Student: A tyrosine sits among the greasy helical side chains at this site on the MobA-like NTP transferase domain-containing protein of Leadbetterella byssophila. What suits such a surface?

Target: MNTGAVILAGGESKRMGKIKALLPVNEIPIIRYLGDRLIETDLHPIVIVLGAHRKQIAPALEGMPIGVIDNPDWQNGLGTSLRMGLVGSYMITKGIDALIFMAVDMPEVSVDHLESLKKAAESEVEVVFTKGTDFPFIVKSSAFLQILDLNHDQAIESLKKLPHLEIDFGGMLDLNHYDDYLNYEWKP

Starting minibinder: MLSYDELLEIIREYDEEFADFIEEAYEDLIERGNKLEAQILYALMYGFSQTPDEEDKEEEAEQILRFIYNLIGGDFGDEEDDELFDAFFDFLEN

In silico complex, binder last:
Amino acid sequence: MNTGAVILAGGESKRMGKIKALLPVNEIPIIRYLGDRLIETDLHPIVIVLGAHRKQIAPALEGMPIGVIDNPDWQNGLGTSLRMGLVGSYMITKGIDALIFMAVDMPEVSVDHLESLKKAAESEVEVVFTKGTDFPFIVKSSAFLQILDLNHDQAIESLKKLPHLEIDFGGMLDLNHYDDYLNYEWKP
Amino acid sequence: MLSYDELLEIIREYDEEFADFIEEAYEDLIERGNKLEAQILYALMYGFSQTPDEEDKEEEAEQILRFIYNLIGGDFGDEEDDELFDAFFDFLEN
Repeated sequence: MNTGAVILAGGESKRMGKIKALLPVNEIPIIRYLGDRLIETDLHPIVIVLGAHRKQIAPALEGMPIGVIDNPDWQNGLGTSLRMGLVGSYMITKGIDALIFMAVDMPEVSVDHLESLKKAAESEVEVVFTKGTDFPFIVKSSAFLQILDLNHDQAIESLKKLPHLEIDFGGMLDLNHYDDYLNYEWKP
Repeated sequence: MLSYDELLEIIREYDEEFADFIEEAYEDLIERGNKLEAQILYALMYGFSQTPDEEDKEEEAEQILRFIYNLIGGDFGDEEDDELFDAFFDFLEN
């Protein structure tokens, strides 16, 4: 199953006036850290969706073998960014069987987690979610037209109306890491 | 949401030949039953319409051209593809 990856970085996500996607992890921006990890996988294509902070984030991505697409409609909700992730993926290649959507501000998503989503997607469902969180999730190509037609404000809820599963990975994503991010001092 | 005809008119105000190129590509996709690809092209046209800055509109136009080129272009040689795309894009800029 040919599976692409979409990193959502289009929102106005800031911490203390700083763009979250550009906060450093081991002296590189989070967005590059996550992209570097995905380049080592068999996920193709890999696309980053920009929006609110496009002009500030795009230079940090120079030289990466990753597709970048702008979402000028980012203010109208998450669904517009999911749509543009699909669009950007098709600009790179045809014949995509599934897309994994992930959030840029959760860089600790593991390769094992992504493989568990792919394996669960081999079943008869159209979407596989991670229990307890909105991201990551995988959408199969049979549901791609539904992504293009998503309700902007309730994109995740709309996808949950499709045949789906939830996987329970590692019990839970580490919410303490996520909650601690604002006070966390990232080590080189 | 803006209709296809409304989006095409916005693009025509930017560049008439570009709009004609998009119209031909879109109509071909519809005639062939390539519904997903047609809706992807619509989404790119919508992104163009939502771009307020003229310099940023150029970048959105490049995205549309790249999509249409990739859609058509399993049949072009590398050398011809690059030259055609560059020439067309240079024309749109000036």

Tutor: Comparing mutants with the working design, the best so far, offers clues. All structures and binding effects here are computed, reflecting a model's judgment of the interface rather than measurement. Swapped residues are the binder's; the partners they touch are the target's.

Student: Tyr46, in the binder's third helix, rests against the target's Asp73. What does asparagine do there?

Tutor: Predicted binding is unchanged, so tyrosine stays. Asparagine hardly reaches Asp73, suggesting the ring's contact is worth little.

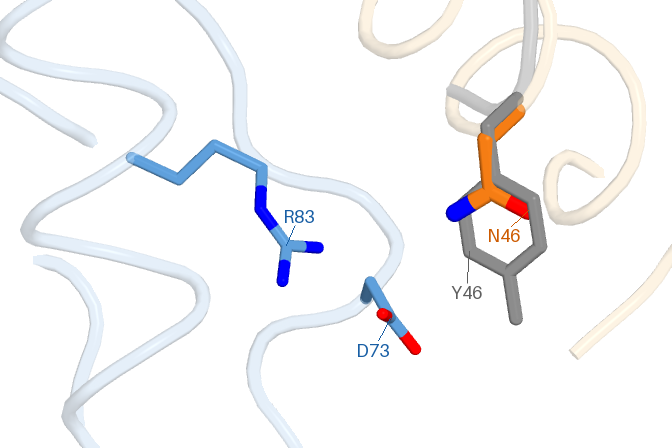
Asparagine in place of Tyr46 near Asp73 and Arg83, with the old side chain gray, the new orange and target residues blue. Throughout, dashed lines are the polar contacts of just the one model drawn; the text counts only contacts that most of the models share.

Student: And methionine in place of Leu36, which nestles against Tyr90, Phe144, Leu145 and Leu148?

Tutor: This mutant is predicted to bind more tightly and becomes the working design. Methionine keeps those partners and reaches Leu86, perhaps because a flexible, unbranched chain fits better. The binder's Glu37 also gains a hydrogen bond to Tyr90, and its Gln39 meets Leu148.

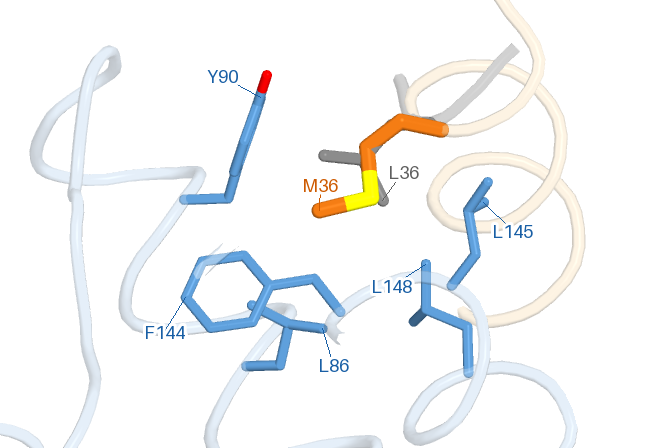
Methionine in place of Leu36, with Leu86, Tyr90, Phe144, Leu145 and Leu148.

Student: What about lysine in place of that Gln39, lying against Leu148?

Tutor: The swap is expected to enhance affinity and is kept. Lysine lies along Leu145 and Leu148 and forms a salt bridge with Asp149. Its greasy stem and charged tip probably suit this border between oily and acidic surface.

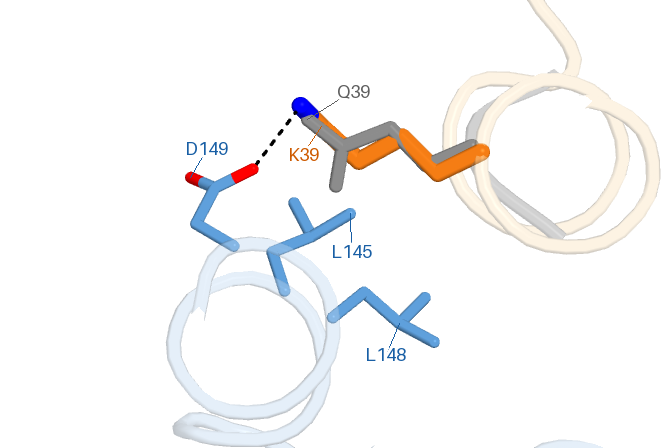
Lysine in place of Gln39, with Leu145, Leu148 and Asp149.

Student: Asp56, in the fourth helix, makes salt bridges with Arg54 and Lys55. Suppose it becomes arginine?

Tutor: It comes out behind in the prediction and is dropped. Arginine pairs with Asp70, touches Pro72 and hydrogen-bonds to Gly51's backbone, but puts positive charge against Arg54. Trading attraction for repulsion there likely outweighs the gains.

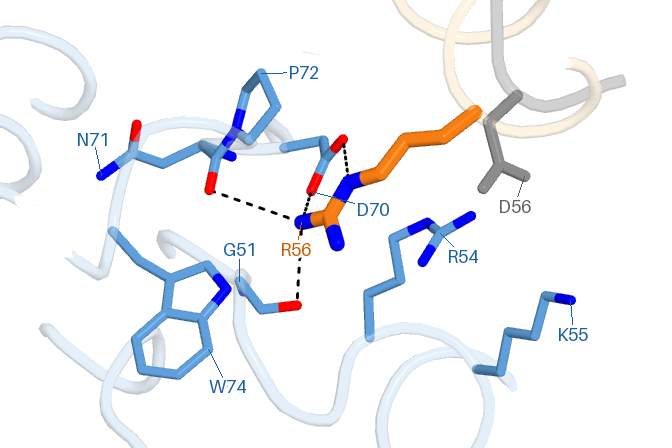
Arginine in place of Asp56, with target residues including Gly51, Arg54, Lys55, Asp70 and Pro72.

Student: Take tryptophan in place of Met36, in the Tyr90 patch, together with lysine in place of Gln50, which touches Pro72 and Asp73.

Tutor: Predicted binding is sharply reduced, and neither is kept. Tryptophan touches methionine's partners plus Leu86, lysine retains only Pro72, and the binder's Glu60 meets Asp70. This pair alone cannot tell us which swap is responsible.

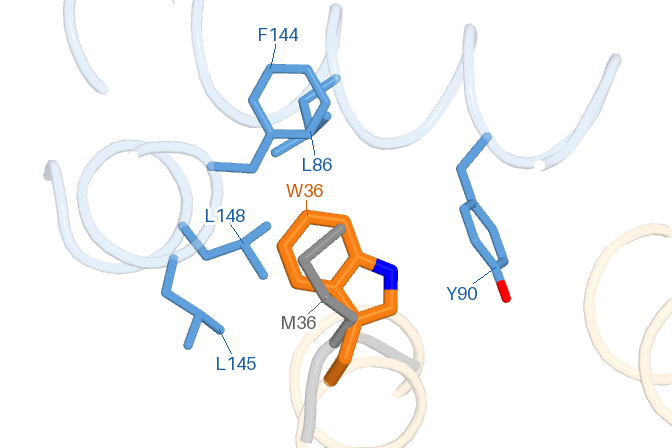
Tryptophan in place of Met36 in the double mutant, with Leu86, Tyr90, Phe144, Leu145 and Leu148.

Student: Then what of tryptophan alone in place of Met36, in that same patch?

Tutor: It too is predicted to bind far more weakly, so methionine stays. Tryptophan again meets the whole patch, while the binder's Met1 loses Asn151. Those contacts hardly explain the drop; the rigid ring may be too bulky to seat well.

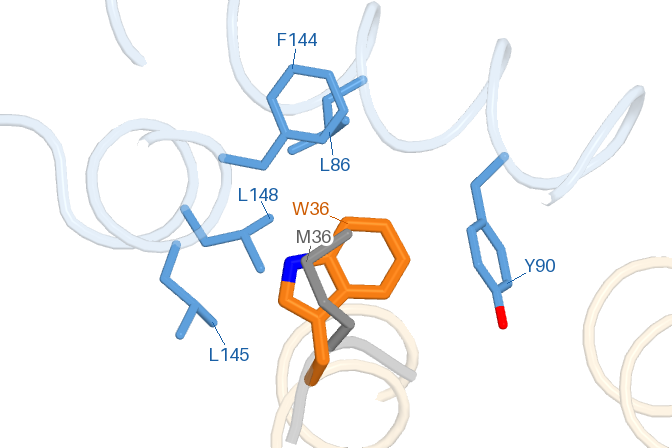
Tryptophan alone in place of Met36, with Leu86, Tyr90, Phe144, Leu145 and Leu148.

Student: Lys35 only grazes Leu145. How does proline fare there?

Tutor: The prediction is about level, and lysine remains. Proline also just brushes Leu145, while the binder's Glu37 gains a salt bridge to Lys94. Proline often disrupts helices, but this spot seems forgiving.

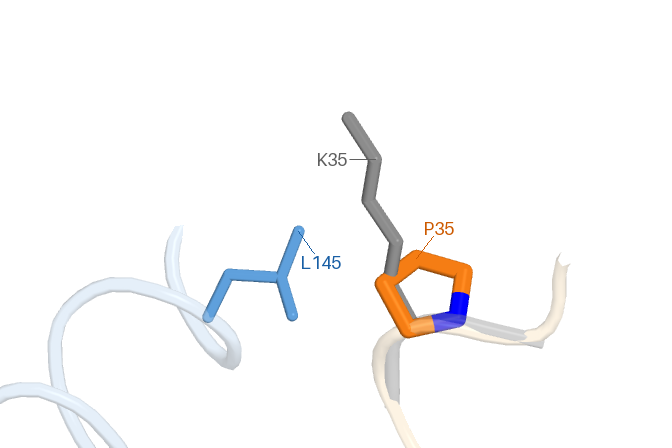
Proline in place of Lys35, beside Leu145.

Student: And glutamate in place of Leu44, which leans on Val87 and Met91?

Tutor: That is predicted to diminish binding greatly and is discarded. Glutamate keeps Val87 but loses Met91, and the binder's Gln50 leaves Pro72. Pressing a charge against oily surface probably costs too much lost hydration.

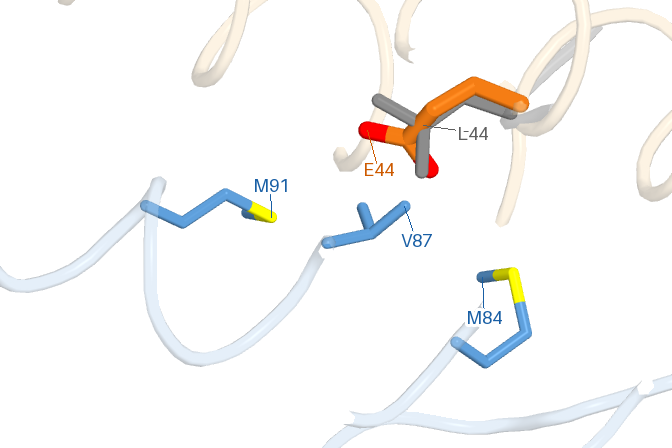
Glutamate in place of Leu44, with Met84, Val87 and Met91.

Student: Glu37 lies against Tyr90 and hydrogen-bonds to it, while Glu59 pairs with Arg54. What if they become alanine and glutamine, respectively?

Tutor: The pair is expected to reduce affinity, so both glutamates stay. Alanine has no lasting contact, glutamine meets Arg54 with a hydrogen bond instead of a salt bridge, and the binder's Gln50 loses Pro72. Either swap could be responsible.

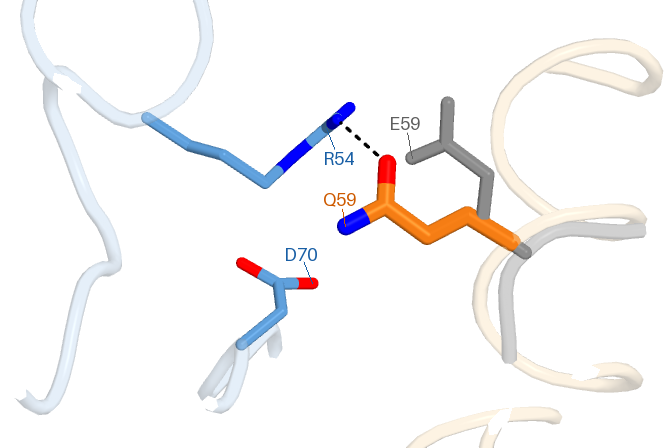
Glutamine in place of Glu59, with Arg54 and Asp70.

Student: What about threonine in place of Lys35, at the fringe of Leu145?

Tutor: Predicted binding holds steady, and the swap is not adopted. Threonine scarcely meets Leu145 either, consistent with a peripheral position.

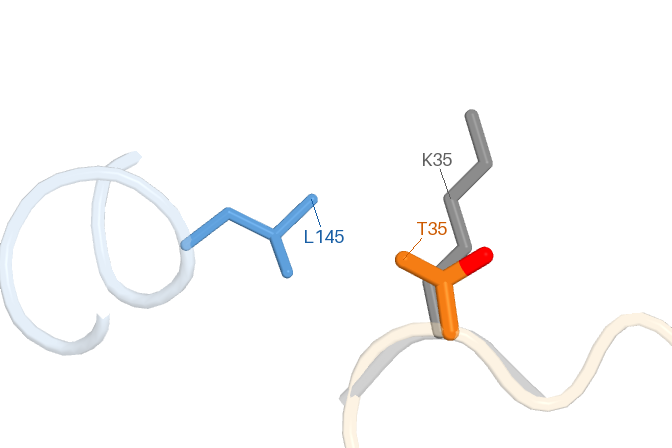
Threonine in place of Lys35, beside Leu145.

Student: Now combine glutamate in place of Lys35, which skims Leu145, with asparagine in place of Tyr46, which touches Asp73.

Tutor: Together they come out ahead in the prediction, and both join the working design. Glutamate settles against Leu145, and asparagine now hydrogen-bonds to Asp73. Asparagine alone made no difference earlier, but in another background, so credit remains uncertain.

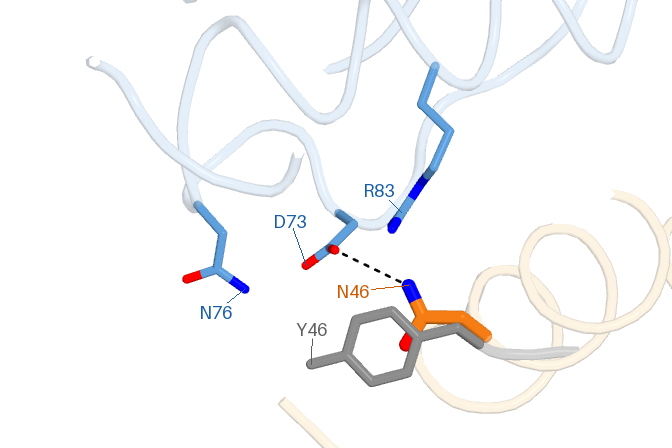
Asparagine in place of Tyr46 in the double mutant, with Asp73, Asn76 and Arg83.

Student: Consider methionine in place of Gln50, against Pro72 and Asp73, plus glutamine in place of Asp56, which pairs with Arg54 and Lys55.

Tutor: Expected affinity is much the same, so neither is retained. Methionine keeps the same partners. Glutamine gives up the salt bridges but lies against Arg54 and hydrogen-bonds to Asp70, which may compensate.

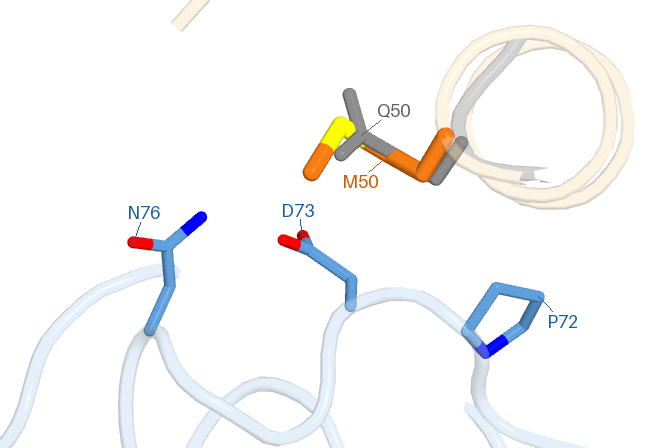
Methionine in place of Gln50, with Pro72, Asp73 and Asn76.

Student: The binder's loop residue Asp53 forms a salt bridge with Lys55. What happens with glycine?

Tutor: Predicted binding barely moves, and aspartate stays. Glycine makes no stable contact, so that bridge seems dispensable, perhaps because water competes for such charges.

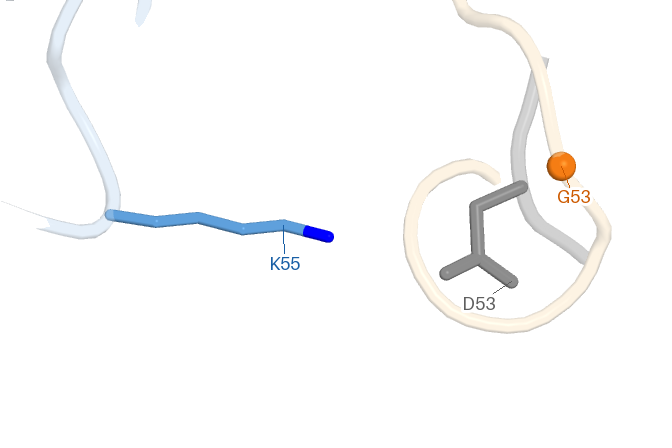
Glycine in place of Asp53, near Lys55.

Student: And glutamine in place of Asp56, partner of Arg54 and Lys55, with lysine in place of Gln63, which lightly brushes Ile69 and Met91?

Tutor: This mutant is predicted to bind more tightly, and both swaps carry forward. Glutamine rests on Arg54 and hydrogen-bonds to it; lysine lies against Ile69 and hydrogen-bonds to Asp70's backbone. The binder's Glu59 also ends up near the like-charged Asp70. Lysine's reach may help, but neither swap appears alone.

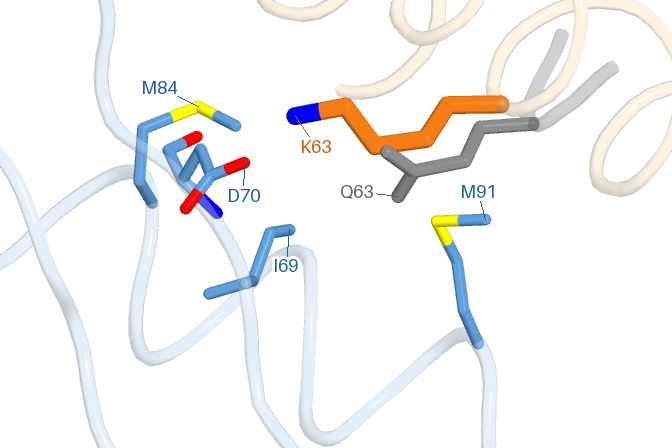
Lysine in place of Gln63, with Ile69, Asp70, Met84 and Met91.

Student: Lys39 touches Leu145 and Leu148 and pairs with Asp149; Gln50 touches Pro72 and Asp73. Suppose they become isoleucine and glutamate, respectively?

Tutor: The mutant falls far behind in the prediction and is set aside. It cannot be placed reliably on the target, so its contacts are unknown. Losing the Asp149 bridge or bringing negative charge near Asp73 could each contribute.

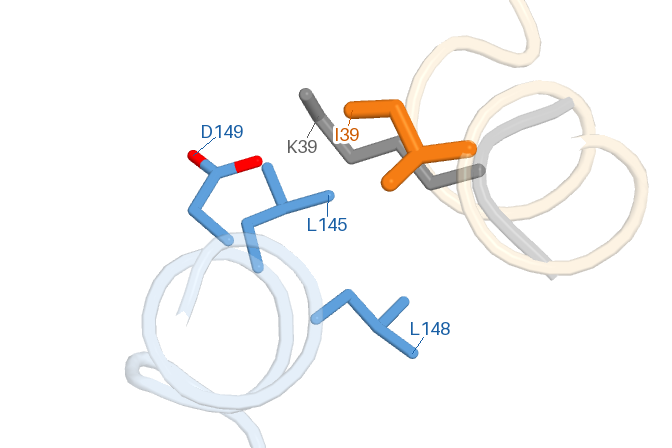
Isoleucine in place of Lys39, overlaid on the working design's pose, with Leu145, Leu148 and Asp149.

Student: What about arginine in place of Tyr42, which only just reaches Arg83?

Tutor: Predicted binding is essentially unchanged, and tyrosine stays. Arginine finds no consistent partner, so the position probably contributes little.

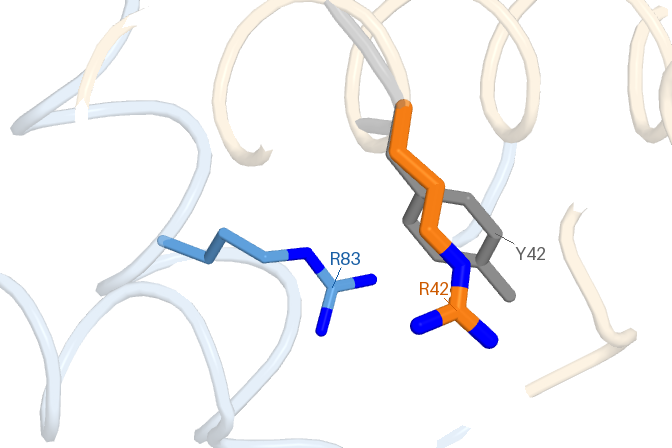
Arginine in place of Tyr42, near Arg83.

Student: Ala43 sits against Arg83. How does glutamate do there?

Tutor: It is predicted to diminish binding, so alanine stays. Glutamate forms a salt bridge with Arg83 and touches Val87, but the binder's Met36 and Ile40 both lose Leu148. The larger side chain may nudge the helix away from its hydrophobic seat.

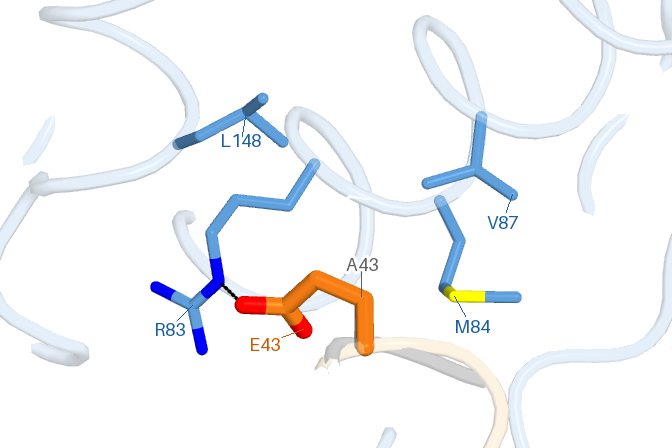
Glutamate in place of Ala43, with Arg83, Met84, Val87 and Leu148.

Student: And glutamine in place of Glu35, which rests on Leu145?

Tutor: Expected affinity is about equal, and glutamate remains. Glutamine touches Leu145 only faintly, suggesting that neither the charge nor the closer contact is essential.

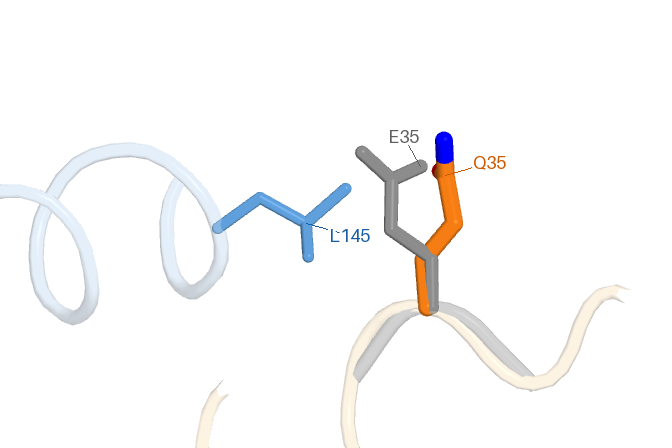
Glutamine in place of Glu35, beside Leu145.

Student: Which design comes out best overall?

Tutor: The one carrying Glu35, Met36, Lys39, Asn46, Gln56 and Lys63. It is predicted to bind far more tightly than the start, with a confidently modelled interface.

Its sequence: MLSYDELLEIIREYDEEFADFIEEAYEDLIERGNEMEAKILYALMNGFSQTPDEEQKEEEAEKILRFIYNLIGGDFGDEEDDELFDAFFDFLEN

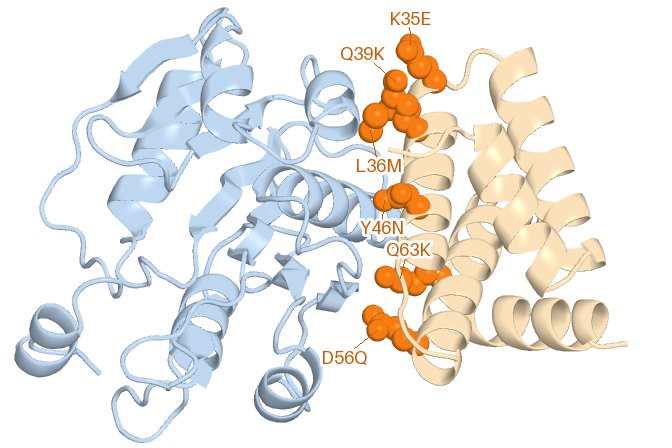
The whole final complex, target pale blue and binder pale orange, with side chains that differ from the start as orange spheres.

Student: So what does this target want from a binder?

Tutor: The predictions favor a hydrophobic face over the target's Val87, Tyr90, Met91, Phe144, Leu145 and Leu148. On the binder, that means flexible methionine at 36 and leucine at 44, alongside the unvaried Ile40 and Phe67, with a small residue at 43. At the edge, they favor lysine at 39, reaching the target's Asp149.

Evidence from paired swaps is less certain, but supports keeping the binder's Glu37 and Glu59 for the target's Tyr90 and Arg54. It also supports hydrogen-bonding side chains at 46, 56 and 63, facing the target's Asp73, Arg54 and Asp70 backbone. Binder positions 35, 42 and 53 look tolerant.

The predictions disfavor a bulky ring at 36, glutamate at 43 or 44, and arginine at 56. A new salt bridge seems a poor trade when it disturbs hydrophobic packing or brings like charges together.